# Designing a minibinder against an antibiotic biosynthesis monooxygenase

How can one small protein complement a surface that mixes hydrocarbon side chains, acidic groups and a loop's polar backbone? That is the problem posed by this site on an antibiotic biosynthesis monooxygenase from Microbacteriaceae. All structures and outcomes here are computational predictions, untested by experiment.

Target sequence: MSIVVIATITPQDGKLPELTAAFEEATPLVQQEPGCEQYALYSDGSVIVTIERWASPEALEAHLAAPAVTALLARAGSLLAAAPEIRTIEALGFGDAVKGD

Starting binder, 70 residues: SLEEAENYLMFVEAILDHLAELTLKQIEKAEEAGEDVEKAAKYYLKKYEKKADVLLKAYADFVEELEKKQ

Co-folded model of the target and the binder:
Amino acid sequence: MSIVVIATITPQDGKLPELTAAFEEATPLVQQEPGCEQYALYSDGSVIVTIERWASPEALEAHLAAPAVTALLARAGSLLAAAPEIRTIEALGFGDAVKGD
Amino acid sequence: SLEEAENYLMFVEAILDHLAELTLKQIEKAEEAGEDVEKAAKYYLKKYEKKADVLLKAYADFVEELEKKQ
């Protein structure tokens, strides 16, 4: 069962570039993790938003303690102004599989 | 600094909270499927503990490195 995750990560004032660089470094590593179906990074200039899809709860569980995450923490763990907002949701599967998710 | 350690822990705690929510959902789904809830809970909580240990070690390592910079 596919799991969708949306996370909003809020950096301290002036730290968005450093946070962005940390996610840029981590992204290809996360994308190689077993069961990673999507790991996409977005920003509005103030926060970073991840939109993720994992093949199973087990794949997401493994990701949350995987080397890519601990490396991200090492580089960016102290840069936040607030606790990340993380939501787990399920795809409703409407329409075309590529366009609809 | 103390502020850096607090911010790092805040990030780690958010990940741990997310992992805990996932763990509870997995146990709930096992119950809905008619599985042995006690056995499922033992299995999923043990997996949670192993992952939590990894994240808490990352925090401990970060704090240790901060102490070396003082």
């Amino acid at each position: 069962m596919s799991i969708v995750v949306i996370a909003t990560i809020t950096p301290q004032d002036g730290k968005l570039p450093e946070l962005t660089a940390a996610f840029e470094e981590a992204t290809p590593l996360v994308q190689q993790e077993p069961g990673c179906e999507q790991y996409a990074l977005y920003s509005d200039g103030s926060v970073i938003v991840t939109i993720e899809r994992w093949a199973s709860p087990e794949a997401l569980e493994a990701h949350l303690a995987a080397p890519a995450v601990t490396a991200l923490l090492a580089r960016a763990g102290s840069l936040l102004a607030a606790a990340p907002e993380i939501r787990t949701i399920e795809a409703l599967g409407f329409g075309d599989a590529v366009k609809g998710d | 600094s103390l502020e850096e350690a607090e911010n790092y822990l805040m990030f780690v705690e958010a990940i741990l909270d997310h992992l805990a929510e996932l763990t509870l959902k997995q146990i709930e789904k096992a119950e809905e499927a008619g599985e042995d809830v006690e056995k499922a809970a033992k299995y999923y909580l043990k997996k949670y503990e192993k992952k939590a240990d990894v994240l808490l070690k990352a925090y401990a390592d970060f704090v240790e490195e901060l102490e070396k910079k003082q």

The binder's first helix makes most of the contacts, running from the target's loop around S78, past L73 and L64, to P57 and E61. Its second helix adds contacts near the target's E61, A65 and S78. Each mutant is made from, and compared with, the best design so far.

## L22F

What happens when the binder's L22, in the first helix, becomes phenylalanine? Computed binding goes down sharply. Leucine lies against the target's P57, L60 and E61, and the ring keeps these neighbors while also reaching T88. However, the binder's H18 loses the target's V5, and its K47 no longer rests against E61. The extra bulk probably disturbs the surrounding fit, and leucine stays.

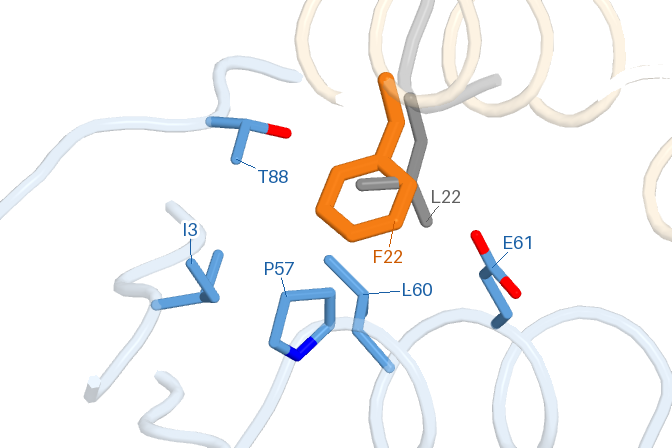
L22F beside target P57, L60, E61 and T88, with the old side chain gray, the new one orange and target residues blue. Here and below, any dashes link polar atoms that lie close in one sampled model; the text goes by what most predictions agree on, which may be fewer bonds.

## N7S

How does serine compare with asparagine at binder position 7? The modelled interface improves. Asparagine only leans on the target's S78, whereas serine also touches L80 and hydrogen-bonds to the backbone of G77, L79 and L80. Its short side chain seems to place a hydroxyl just where the loop offers polar partners. N7S is carried forward.

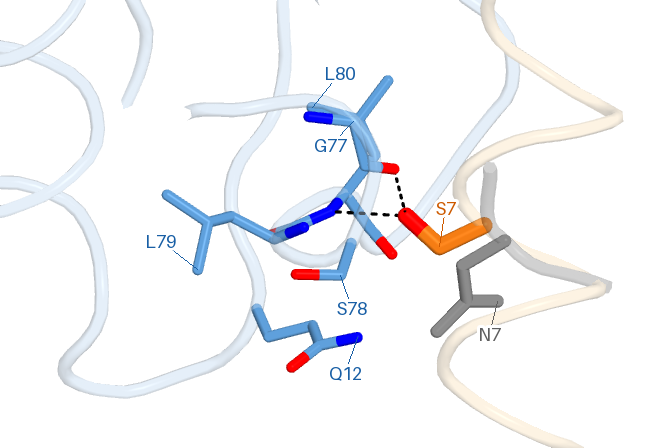
N7S with target G77, S78, L79 and L80.

## H18T

What follows from putting threonine at position 18, midway along the first helix? The mutant is a better predicted binder. Histidine touches the target's V5, L60, L64 and I86 and hydrogen-bonds to T88, while threonine keeps only L64 and I86. The contacts alone do not explain the gain, though a smaller residue may sit more comfortably among these nonpolar groups. H18T is kept.

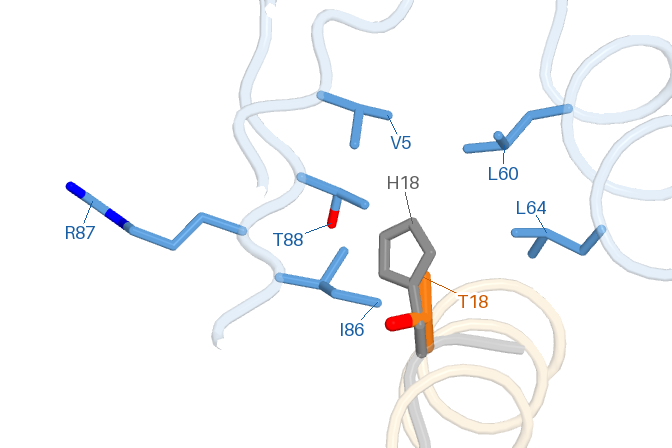
H18T with target V5, L60, L64, I86 and T88.

## Y8I+F11L+A14F

What if these neighboring positions in the first helix change together? The modelled interface deteriorates severely, leaving no reliable binding arrangement. Beforehand, the binder's Y8 meets the target's L73 and G77, its F11 meets L73, L80 and P84, and its A14 meets P84. Removing aromatic rings could leave gaps, and enlarging alanine could cause crowding, but no single substitution can be blamed. None is retained.

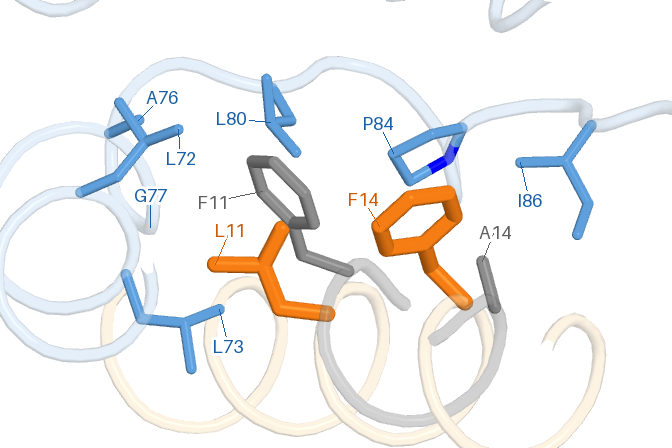
F11L and A14F near target L73, L80, P84 and I86.

## Y8F+Q26R+K51R

How does the binder fare with phenylalanine at 8 and arginines at 26 and 51? Computed binding goes up. The binder's F8 preserves tyrosine's contacts with the target's L73 and G77, including the bond between backbones at G77. Glutamine 26 touches only the target's P57, whereas arginine adds salt bridges to E58 and E61. In the second helix, R51 keeps lysine's contacts with the target's E61 and A65 and forms a salt bridge to E61, while the binder's K47 loses its own.

Positive charge plausibly suits this acidic patch, but the mutant cannot show which substitution matters. All are carried forward.

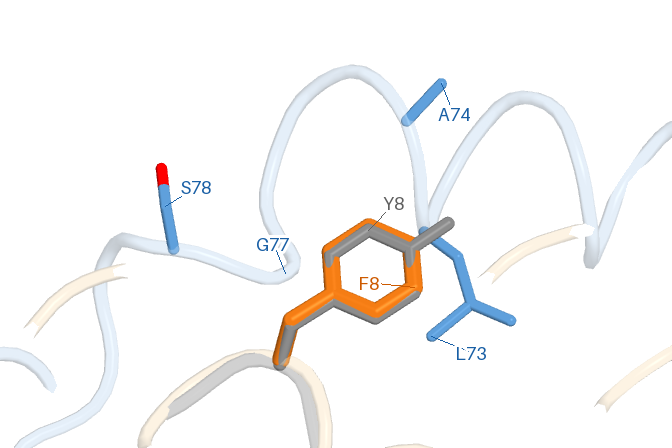
Y8F with target L73, A74, G77 and S78.

## F11Q

Can glutamine stand in for the binder's F11? This mutant scores far below the best design so far. Glutamine still touches the target's L73, L80 and P84, and adds a hydrogen bond to the L73 backbone. Meanwhile, the binder's S7 loses its bonds to the target's L79 and L80. A polar amide is probably a poor replacement for a ring in these nonpolar surroundings, so F11 remains.

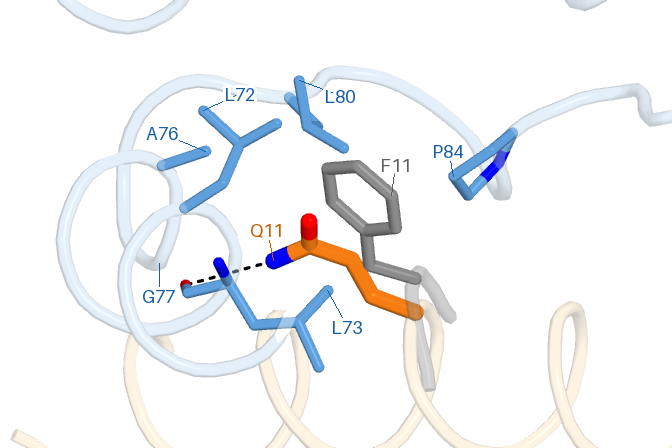
F11Q among target L73, L80 and P84.

## E32A

What does replacing the binder's E32 with alanine do? Computed binding is essentially unchanged. Neither residue, late in the first helix, has a lasting contact with the target, which fits the lack of effect. E32 stays.

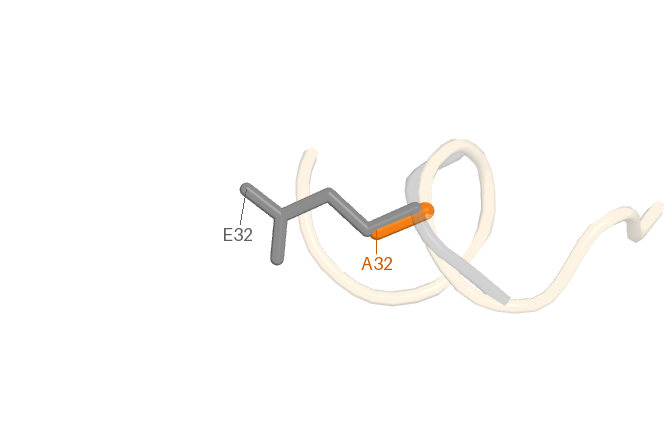
E32A, with no target residue close enough to be drawn.

## F11E

How does glutamate perform at binder position 11? It makes a much poorer predicted binder. The target's L73, L80 and P84 remain its neighbors, but burying a charge among them is likely to be costly. The binder's S7 also loses its bond to the target's L79, and its V12 parts from L73. The substitution is dropped.

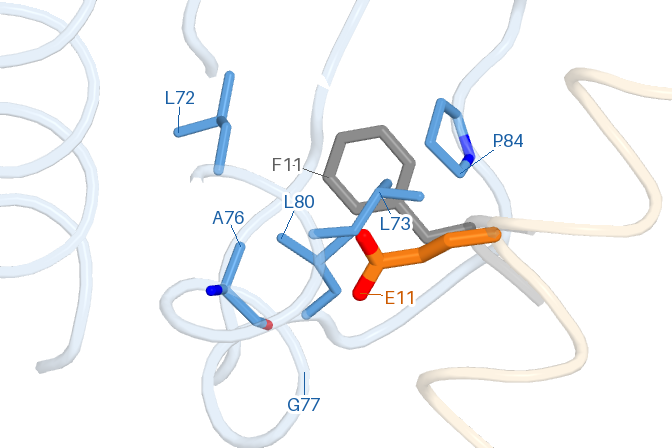
F11E among target L73, L80 and P84.

## R51K

What happens when binder position 51 returns to lysine? The mutant scores about level with the best design so far. Lysine still touches the target's E61 and A65 but lacks arginine's salt bridge. This suggests that the earlier gain owes more to Y8F, Q26R or both. R51 is retained.

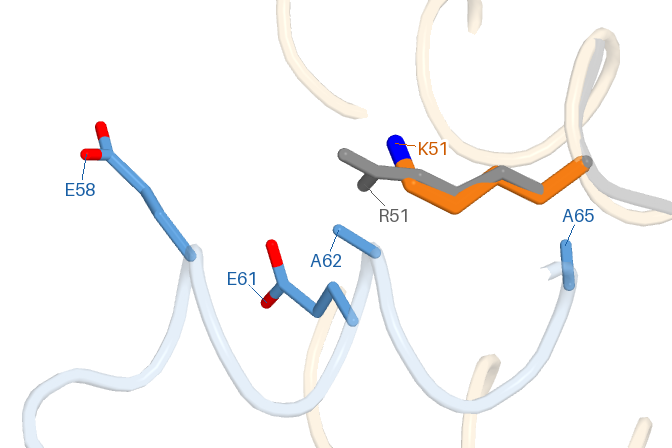
R51K beside target E61 and A65.

## R51Y

What about tyrosine at the same position? The modelled interface holds steady. The ring gives up the salt bridge, keeps contact with the target's E61 and A65, and adds A62. Positive charge appears dispensable here, but without a gain, R51 stays.

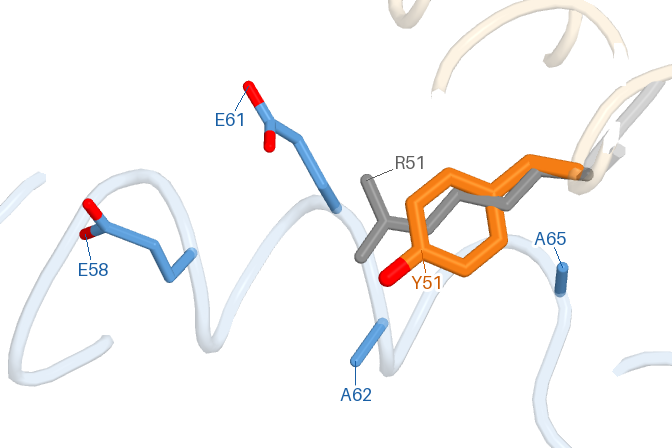
R51Y beside target E61, A62 and A65.

## S7L+M10V+K25L

How do these aliphatic substitutions in the first helix affect the binder? Computed binding goes down steeply. Leucine 7 has no hydroxyl to bond with the target's loop backbone and touches only S78. Valine 10 reaches only the target's A83, where methionine also meets L80 and A82. Leucine 25 loses lysine's marginal contact with the target's T88. A weaker hold on the loop is the likely cause, although the individual effects cannot be separated. None is adopted.

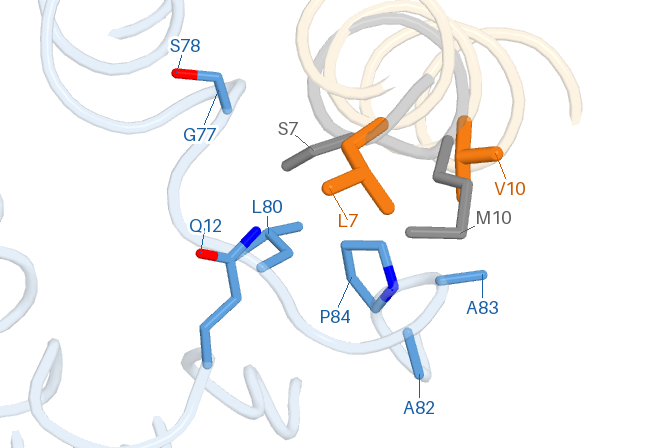
S7L and M10V near target G77, S78, L80, A82 and A83.

## E4Y

What does tyrosine do at position 4, near the binder's amino terminus? The mutant is neither a better nor a poorer predicted binder. Like glutamate, the ring touches only the target's S78. A salt bridge appears elsewhere, between binder K29 and target E90, without evident benefit. E4 remains.

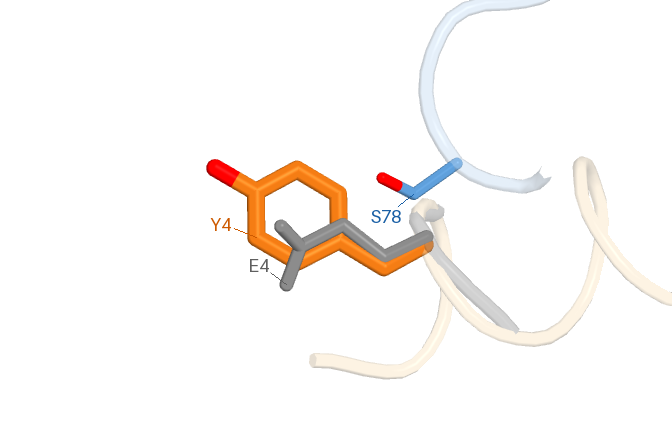
E4Y beside target S78.

## E4V

And if position 4 becomes valine? Computed binding stays about the same. Valine also rests against the target's S78, so this edge contact seems to accept acidic, aromatic and small branched residues alike. Glutamate is kept.

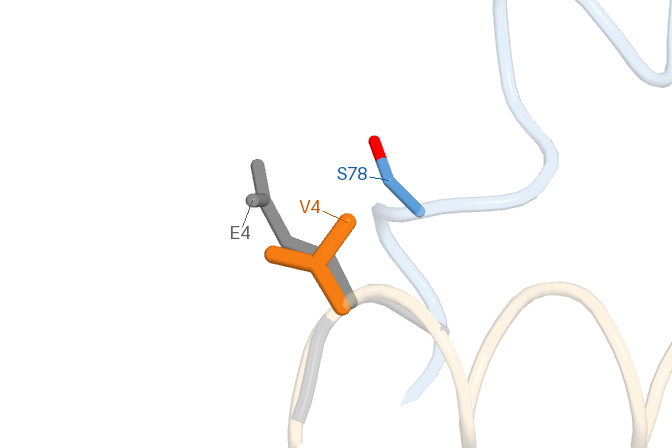
E4V beside target S78.

## K69Q

Does exchanging the binder's K69 for glutamine matter? The modelled interface is much as before. This position, at the end of the second helix, has no persistent target partner with either side chain. K69 stays.

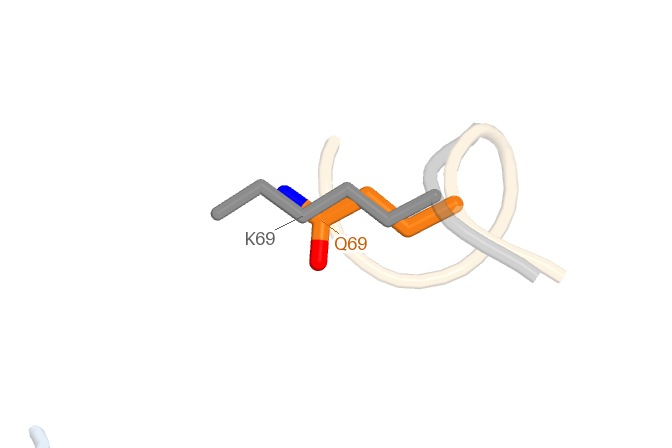
K69Q, with no target residue close enough to be drawn.

## F11R

How does arginine fare at binder position 11? The modelled interface deteriorates markedly. Arginine keeps the target's L73, L80 and P84 as neighbors, adds A76 and G77, and hydrogen-bonds to the backbone of L73 and G77. Yet the binder's E4 and S7 lose the target's S78, and S7 loses its bond to L79.

Amide, acid and base all fare badly here, and each disturbs S7. The likely lesson is that phenylalanine both suits the nonpolar patch and helps seat the helix against the loop. F11 is retained.

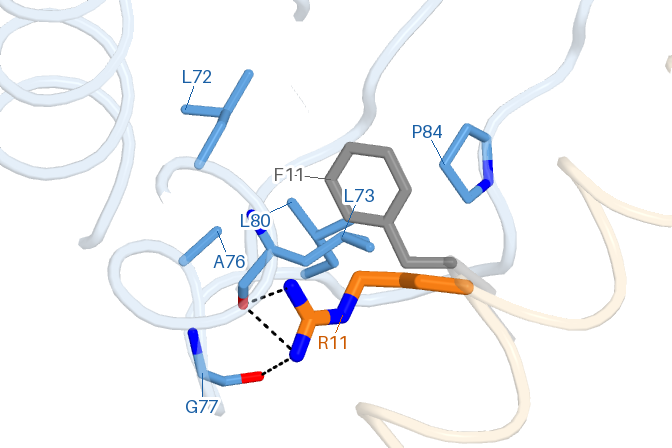
F11R among target L73, A76, G77, L80 and P84.

## L2I+Y43K+R51Y

What results from combining these substitutions across both helices? The mutant scores on a par with the best design so far. Binder positions 2 and 43 have no stable target contact before or after. Tyrosine 51 again trades the salt bridge to the target's E61 for contact with A62, matching its neutral result alone. The set is not carried forward.

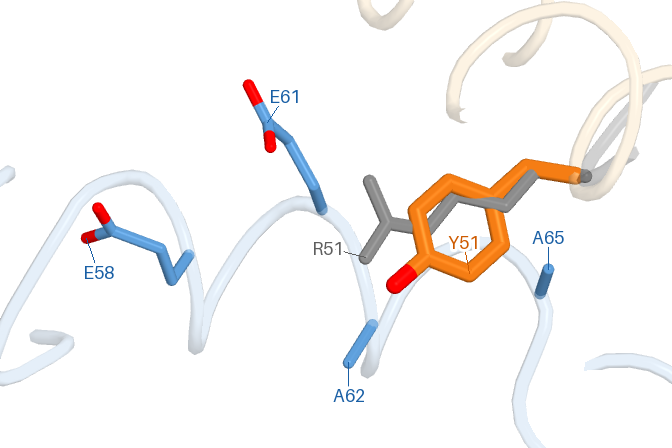
R51Y beside target E61, A62 and A65.

## The resulting design

The best design overall carries N7S+Y8F+H18T+Q26R+K51R. It is a far better predicted binder than the start, and its interface is modelled with confidence.

Final binder: SLEEAESFLMFVEAILDTLAELTLKRIEKAEEAGEDVEKAAKYYLKKYEKRADVLLKAYADFVEELEKKQ

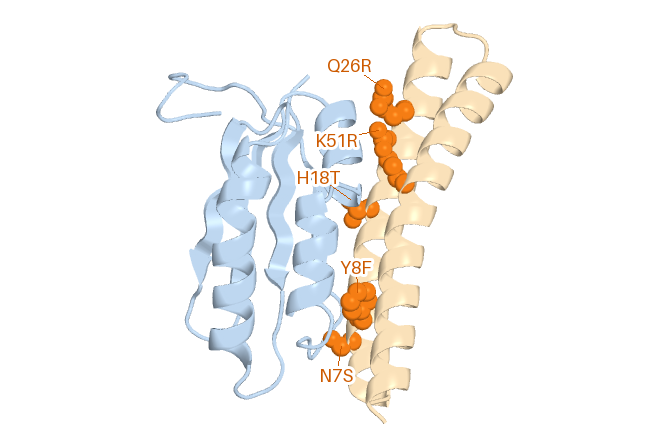
The whole final complex, with the target pale blue, the binder pale orange and side chains that differ from the start as orange spheres.

## What this target wants from a binder

The predictions favor a first helix with serine at 7, bonding to the target's loop backbone, and phenylalanine at 11, against the target's L73, L80 and P84. The binder's F8, M10, V12, A14, I15 and L19 extend this nonpolar face, although none is tested alone. Further along, the models prefer compact threonine to histidine at 18, and leucine to phenylalanine at 22. Arginine at 26 complements the target's E58 and E61, but its benefit is not separated from that of Y8F.

Binder positions 4 and 51 tolerate varied side chains, and the substitutions tried away from the interface make little difference. The predictions argue against polar or charged residues at 11, aromatic bulk at 22, and the combinations Y8I+F11L+A14F and S7L+M10V+K25L. Throughout, they favor side chains that match the local size and polarity over those that merely touch more of the target.